The target was a PemK-like, MazF-like toxin of a type II toxin-antitoxin system.

Target sequence: MLDLVRRTGTETGTRTGTRTGTRSTAPDVQYRPRDDDAADPGEIVWAWVPYDEGDGRGKDRPVLVIGRRGTDLLGLMLSSQDHDRDAADEARHGRVWTDLGTGAWDARGRPSEVRLDRLLHLAPGDVRREGAALDRARFDRVVAEARRVQGW

Starting minibinder sequence: MSEQEQEDFQDFLESNFRAYRRLRRRIRQLQRQGGSERELRRAIRRLRELRNYLERTLIRGGVRRVFNDPEFRRRIRELLRQIDRFLRELQ

Folding the sequences together gives this model.
Amino acid sequence: MLDLVRRTGTETGTRTGTRTGTRSTAPDVQYRPRDDDAADPGEIVWAWVPYDEGDGRGKDRPVLVIGRRGTDLLGLMLSSQDHDRDAADEARHGRVWTDLGTGAWDARGRPSEVRLDRLLHLAPGDVRREGAALDRARFDRVVAEARRVQGW
Amino acid sequence: MSEQEQEDFQDFLESNFRAYRRLRRRIRQLQRQGGSERELRRAIRRLRELRNYLERTLIRGGVRRVFNDPEFRRRIRELLRQIDRFLRELQ
Repeated sequence: MLDLVRRTGTETGTRTGTRTGTRSTAPDVQYRPRDDDAADPGEIVWAWVPYDEGDGRGKDRPVLVIGRRGTDLLGLMLSSQDHDRDAADEARHGRVWTDLGTGAWDARGRPSEVRLDRLLHLAPGDVRREGAALDRARFDRVVAEARRVQGW
Repeated sequence: MSEQEQEDFQDFLESNFRAYRRLRRRIRQLQRQGGSERELRRAIRRLRELRNYLERTLIRGGVRRVFNDPEFRRRIRELLRQIDRFLRELQ
């Protein structure tokens, strides 16, 4: 039996309904933060995120987990830097940021932005949790914006 | 190691050292004030998760070039030793 058909439990579109009709790349988005042993959608975790240049450099950043694909976590990175100052340069490179506000993920209480155009794939062992979760309302807004930017 | 790589290295160390200090402060606060056992266990679990995250950085250095730098690895090991010492104090 092929693993595509035998995904654990019967895979039904009713669980995420909106994936019917989309091609192959739409993420399986959920909001389900939990106090358990694994990072869950809705949480903000920390991970090393490579720069777009792909030259081996990167930075430790907060990442909003928005869903899963197979065993990977899917996420959007956060930054406390104000990208409005360099908006033209960011847009020229296809980078789209939106304001997220403040929360427990930043110990200094700085407002964050979330990057909408780059979907990150992270192994569960490559993140660290700090117990911060985004509220449902902001999560839903960010996901909706990311869907529009990325076309899924 | 280039100047940009040194900045990325310092940022990584600072971020994770700050996370350790927050967790250590929280754990000591919970112990001193008789905080919830559930909150204390959760804080200790997060500290162990931070420890494991840092240790993976040393193991997985090959795919993240900056993590192969000897000074970076030495500084991560120093932080790991601080965390392990603190965890032993907690039993």

All structures and effects on binding here were computed, so they are plausible estimates rather than measurements.

## Mutant 1

With p.Asp8Arg/p.Arg22Gln, predicted binding weakened sharply against the starting design. On binder helix 1, Asp8 had hydrogen-bonded to target Tyr51, and Arg22 had formed a salt bridge with target Glu130. The mutant could not be placed reliably, leaving each swap's role unclear.

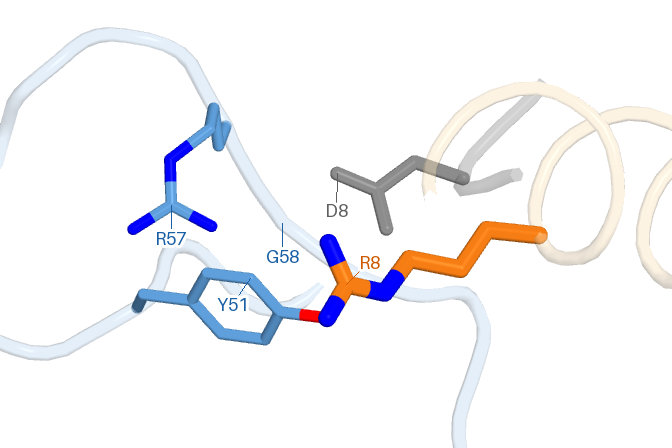
The p.Asp8Arg swap, with the old side chain gray, the new one orange, and target Tyr51, Arg57 and Gly58 blue. Throughout, dashed lines are the polar contacts of just the one model drawn; the text counts only contacts that most of the models share.

## Mutant 2

For the p.Arg18Ile/p.Arg46Gln/p.Phe67Val variant, the computed strength of binding shrank. Ile18 on helix 1 settled against target Ala107, but Val67 on helix 3 lost the phenylalanine's contact with target Trp48. On helix 2, Gln46 gave up the arginine's salt bridge to target Asp35 and its packing against target Arg129. These losses probably outweighed the gain.

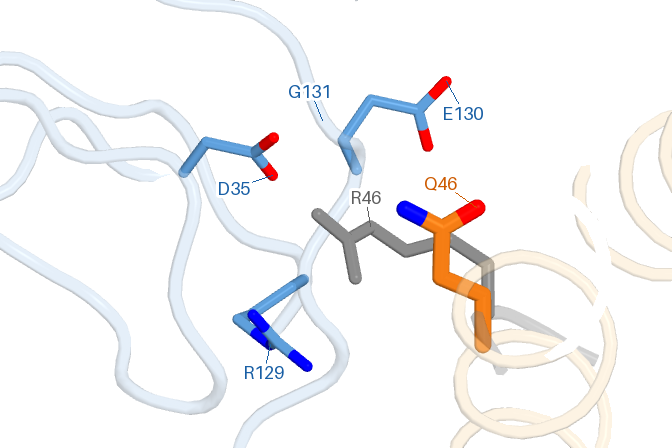
The p.Arg46Gln swap beside target Asp35 and Arg129.

## Mutant 3

With p.Phe12Arg/p.Arg46Asn, the modelled complex seemed far more loosely bound. Phe12 on helix 1 had rested against target Asp60, and binder Arg46 had paired with target Asp35. No dependable arrangement emerged, so neither swap could be singled out.

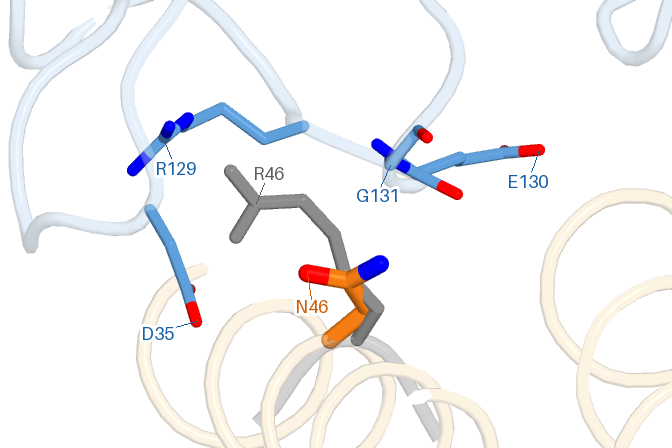
The p.Arg46Asn swap beside target Asp35 and Arg129.

## Mutant 4

Introduced into the binder, p.Arg46Tyr gave a greatly improved predicted affinity, and this mutant became the incumbent. The arginine had paired with target Asp35 but lay against the similarly positive target Arg129. Tyrosine instead packed along target Arg129, Glu130 and Gly131. Its neutral ring probably relieved repulsion while supplying a broad surface that glutamine and asparagine lacked.

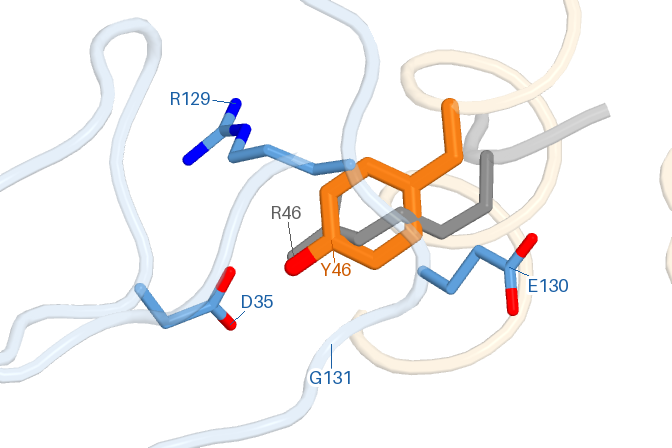
The p.Arg46Tyr swap with target Asp35, Arg129, Glu130 and Gly131.

## Mutant 5

The p.Gln4Trp/p.Asn16Trp mutant was flagged in prediction as probably far looser than the incumbent. On helix 1, Trp4 touched target Arg57 as glutamine had. Binder Asn16 had hydrogen-bonded to target Asp60 and Arg128, whereas Trp16 reached only Asp60. The binder shifted, suggesting that this polar site accommodated bulk poorly.

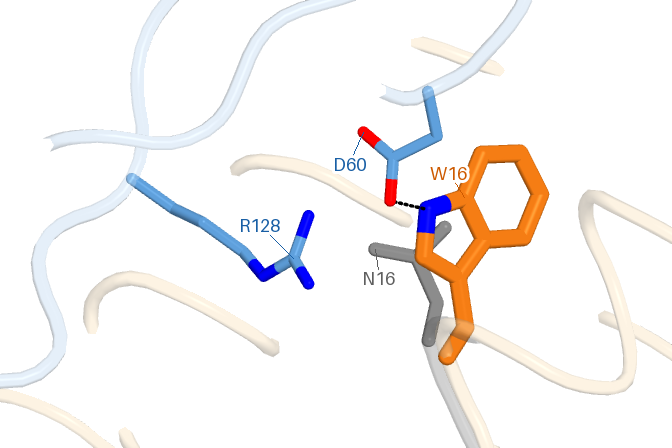
The p.Asn16Trp swap with target Asp60 and Arg128.

## Mutant 6

For p.Val66Asn, the computed call was no real difference. Valine on helix 3 had made no lasting target contact, while asparagine leaned on target Arg57. Binder Arg65 also approached that arginine, and their like charges may have offset any benefit. The incumbent stayed.

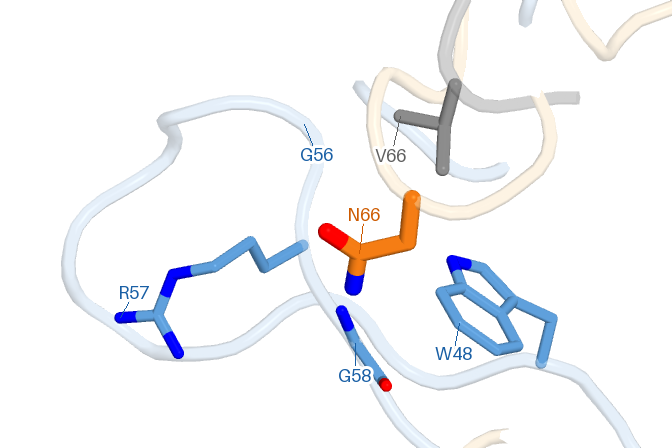
The p.Val66Asn swap near target Trp48 and Arg57.

## Mutant 7

With p.Gln4Val/p.Ser15Arg, predicted binding held steady, and neither swap was kept. On helix 1, Val4 only grazed target Arg57. Binder Arg15 exchanged serine's hydrogen bonds to target Asp60 and Arg128 for a salt bridge with Asp60 and packing against target Trp46, apparently an even trade overall.

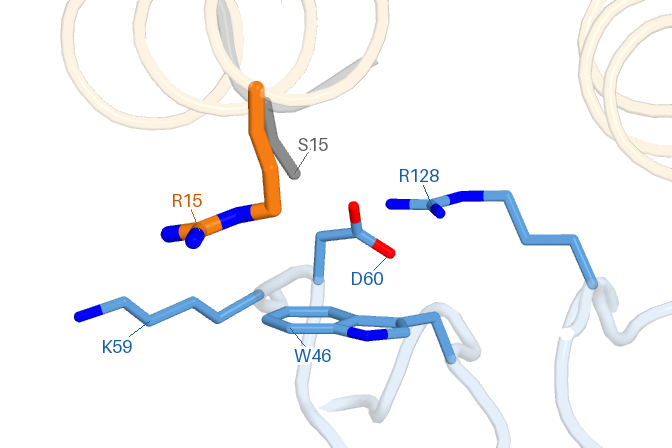
The p.Ser15Arg swap with target Trp46, Asp60 and Arg128.

## Mutant 8

For the p.Glu49Lys/p.Tyr53Met/p.Arg56Asp variant, the expected strength of binding shrank drastically, and its placement was uncertain. On helix 2, Glu49 had paired with target Arg129 and Arg56 with target Asp126, so both reversals plausibly created repulsion. Methionine also lacked the ring and hydroxyl of binder Tyr53, which had packed broadly and hydrogen-bonded to target Asp60 and the target's Trp48 backbone.

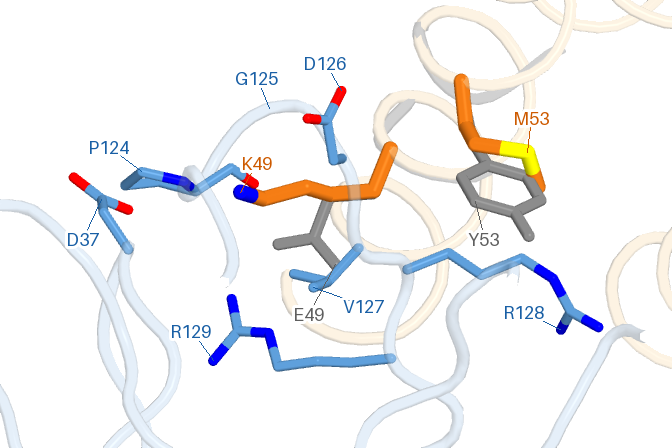
The p.Tyr53Met and p.Glu49Lys swaps laid onto the incumbent's pose, near target Asp126, Arg128 and Arg129.

## Mutant 9

With p.Asn16Asp/p.Arg38Leu/p.Glu49Asp, the modelled complex seemed much more loosely bound. Binder Asp16 formed a salt bridge with target Arg128 but lost the hydrogen bond to target Asp60. On helix 2, Leu38 dropped a faint contact with target Asp35, and Asp49 no longer reached target Arg128 or Arg129. The binder shifted, perhaps partly because aspartate was too short at position 49.

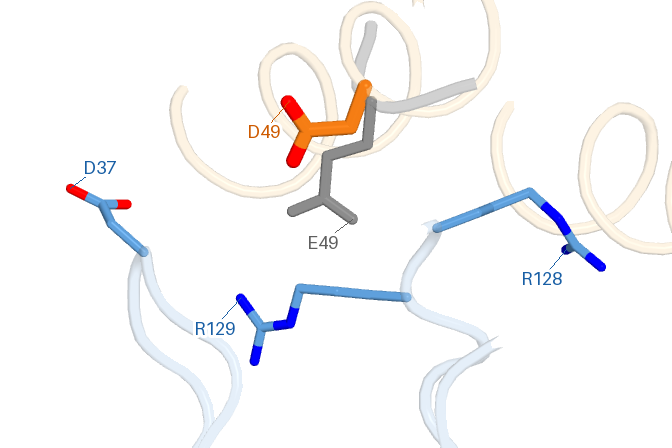
The p.Glu49Asp swap with target Asp37, Arg128 and Arg129.

## Mutant 10

Introduced into the binder, p.Asp8Glu/p.Glu49Ile/p.Arg60Lys left predicted affinity conserved, and the incumbent remained. Binder Glu8 and Lys60 preserved salt bridges to target Arg57 and Asp126, respectively, and Glu8 added a hydrogen bond to target Tyr51. Binder Ile49 lost glutamate's polar bonds but still lay against target Arg129, hinting that packing there mattered more than charge.

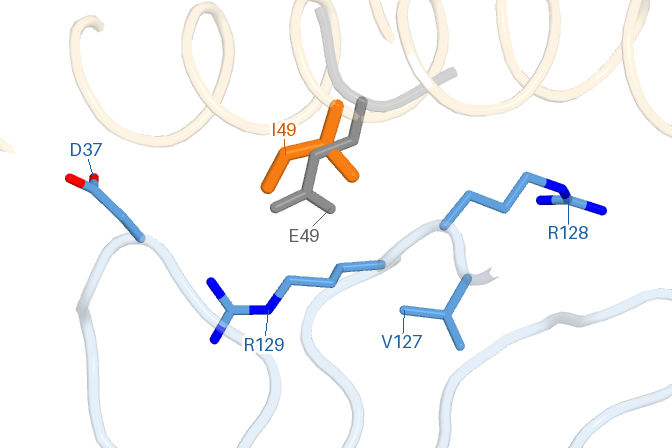
The p.Glu49Ile swap near target Arg128 and Arg129.

## Mutant 11

The p.Phe67Tyr mutant was flagged as probably indistinguishable from the incumbent in predicted binding, and was set aside. Either ring on helix 3 rested against target Trp48, so the added hydroxyl apparently offered little.

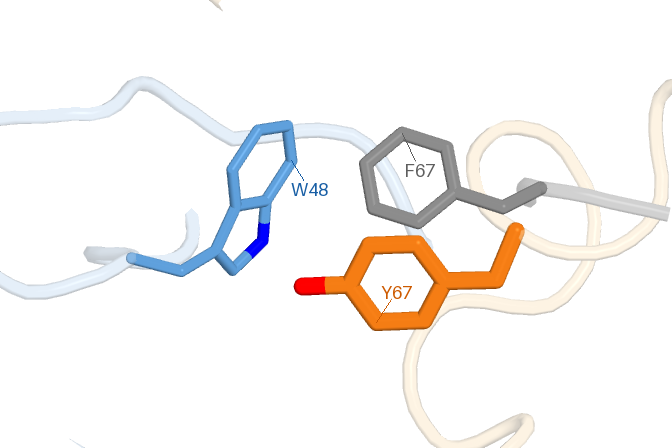
The p.Phe67Tyr swap beside target Trp48.

## Mutant 12

For p.Arg38Tyr/p.Arg45Glu/p.Arg60Lys, all on helix 2, the computed call was worse. Binder Tyr38 gained hydrogen bonds to target Asp35, and Lys60 kept the bridge to target Asp126. Binder Arg45 had paired with target Asp35 and Asp37, whereas Glu45 paired with target Arg129 but sat near Asp37. Placing an acid beside this acidic loop was the likeliest cost.

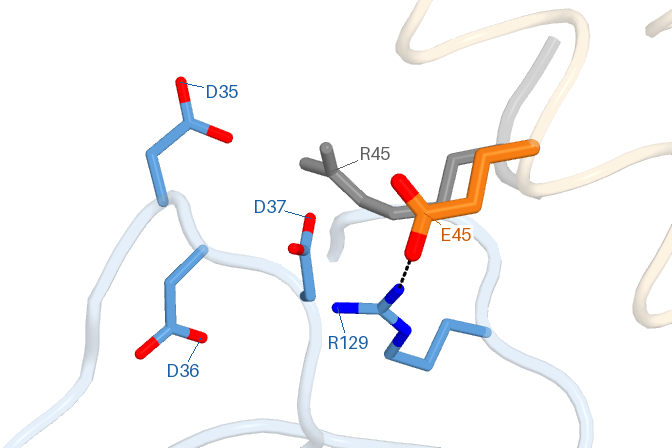
The p.Arg45Glu swap with target Asp35, Asp37 and Arg129.

## Mutant 13

With p.Arg21Tyr/p.Tyr46Arg, predicted binding weakened greatly. Position 21 on helix 1 had no persistent target contact with either side chain. Restoring binder Arg46 recovered the bridge to target Asp35, but brought back like charge beside target Arg129 and lost packing against target Glu130 and Gly131. This probably undid the gain of mutant 4.

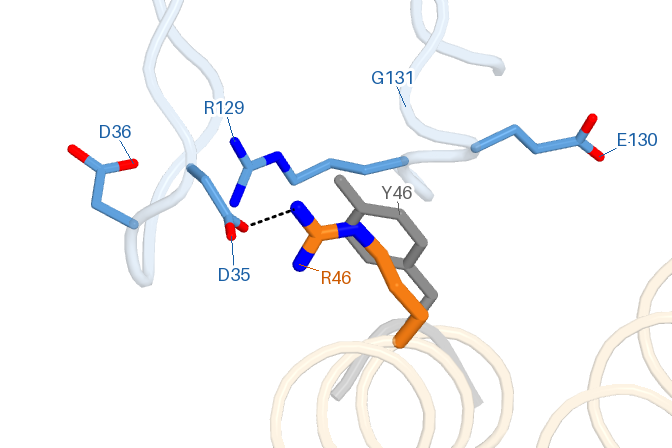
The p.Tyr46Arg swap with target Asp35, Arg129, Glu130 and Gly131.

## Mutant 14

For the p.Phe9Glu/p.Ser15Arg/p.Val63Leu variant, the computed strength of binding grew, and all three swaps entered the incumbent. Binder Arg15 again met target Trp46 and Asp60, now also hydrogen-bonding to the latter's backbone. Glu9 on helix 1, like phenylalanine, made no stable contact, while Leu63 in a binder loop newly brushed target Gly56. Since Arg15 had brought no net gain in mutant 7, the credit belonged to the combination.

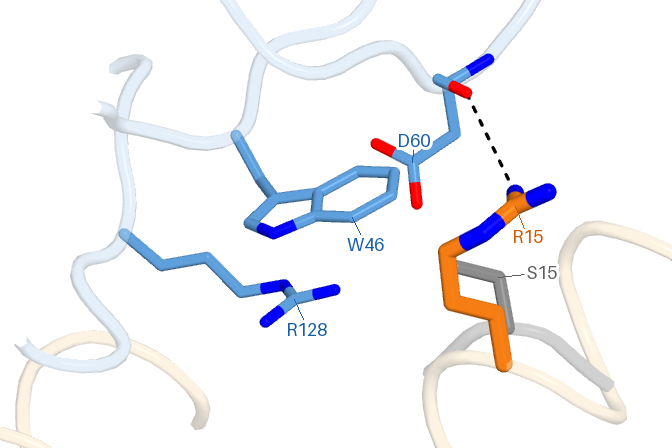
The p.Ser15Arg swap near target Trp46, Asp60 and Arg128.

## Mutant 15

With p.Tyr53Trp, the modelled complex seemed more loosely bound. On helix 2, tryptophan still touched target Asp126 and Arg128 and bonded to the Asp126 backbone. However, it lost tyrosine's hydrogen bonds to target Trp48 and Asp60 and its packing against target Ala47 and Val127. The site apparently suited a smaller ring tipped with a hydroxyl.

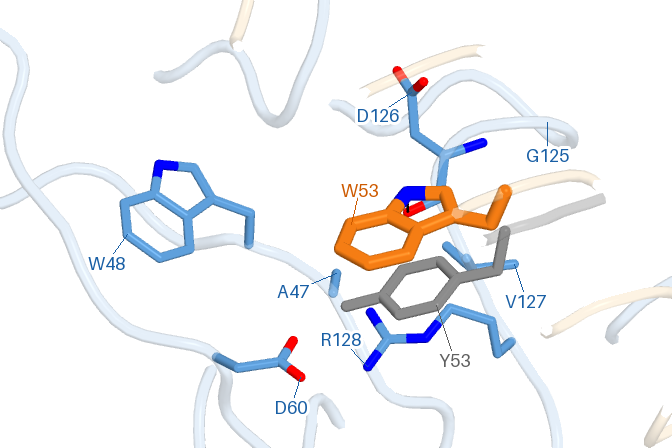
The p.Tyr53Trp swap among target Trp48, Asp60, Asp126 and Arg128.

## Mutant 16

Introduced into the binder, p.Leu54Val/p.Arg77Tyr gave an improved predicted affinity, and both swaps were carried forward. Neither position 54 on helix 2 nor position 77 on helix 4 held a target contact before or after, so direct contacts did not explain the gain. A subtle repacking was possible, since binder Tyr53 now touched target Trp46, and binder Asp8 settled against target Tyr51 and Lys59.

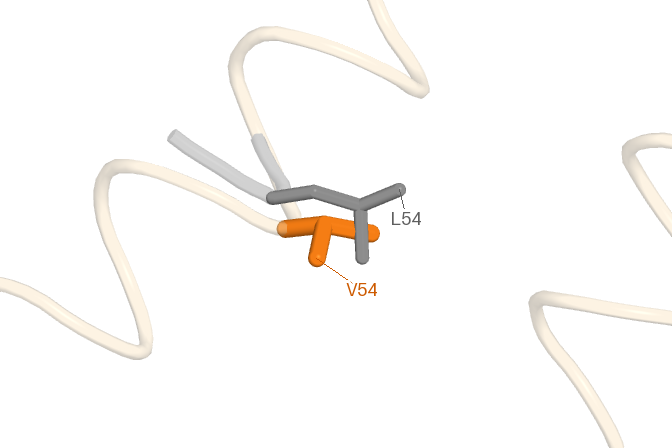
The p.Leu54Val swap, with no target residue near enough to draw.

## Mutant 17

The p.Phe12Asn/p.Arg42Val mutant was flagged in prediction as probably much looser than the incumbent. On helix 1, Asn12 kept contact with target Asp60 but lost phenylalanine's packing against target Trp48. On helix 2, Val42 touched target Asp35 but could not replace arginine's salt bridge. Either loss may have been responsible.

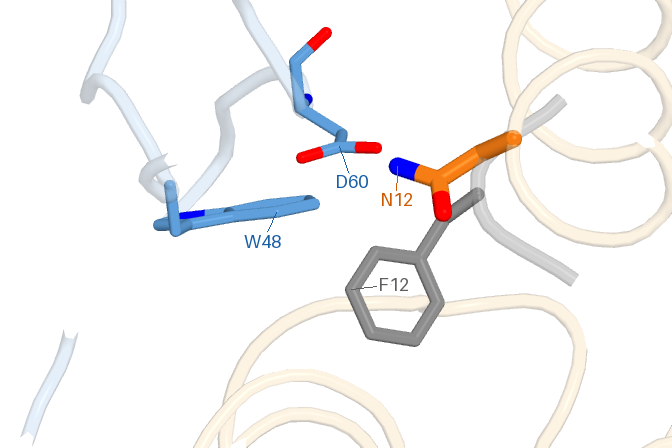
The p.Phe12Asn swap with target Trp48 and Asp60.

## The resulting design

The best design was mutant 16, carrying p.Phe9Glu/p.Ser15Arg/p.Arg46Tyr/p.Leu54Val/p.Val63Leu/p.Arg77Tyr. It was predicted to bind far better than the start, with a confidently modelled interface.

Final sequence: MSEQEQEDEQDFLERNFRAYRRLRRRIRQLQRQGGSERELRRAIRYLRELRNYVERTLIRGGLRRVFNDPEFRRRIYELLRQIDRFLRELQ

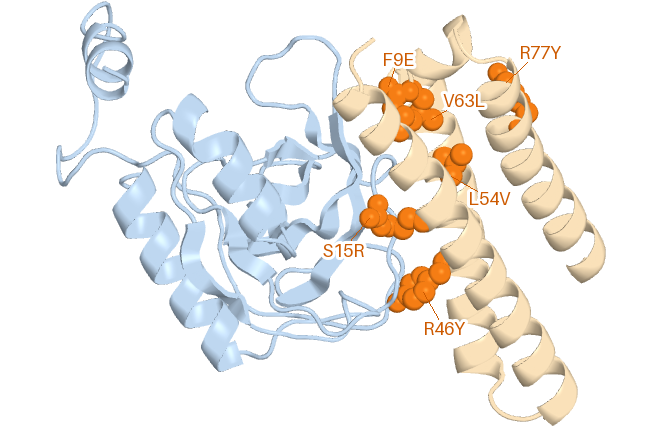
The whole final complex, with the target pale blue, the binder pale orange and side chains differing from the start as orange spheres.

The predictions favored two tyrosines on binder helix 2, each supported by an isolated swap. Tyr46 covered the target's Arg129 to Gly131 stretch, and Tyr53 combined packing with hydrogen bonds to target Trp48 and Asp60. Combined swaps suggested keeping positive side chains at binder positions 42 and 45 for the target's acidic Asp35 to Asp37 loop, and at 56 and 60 for target Asp126. Binder position 49 seemed to need a side chain able to pack against target Arg129.

Elsewhere, the favored binders offered aromatic rings at positions 12 and 67, near target Trp48, and a small neutral amide at 16 to link target Asp60 and Arg128. Binder Glu9, Arg15 and Leu63 helped as a group, as did Val54 and Tyr77. The predictions argued most clearly against arginine at binder position 46 and tryptophan at 53. Less certainly, they disfavored bulk at 16, aspartate at 49, and charge reversals at 8, 45, 49 and 56.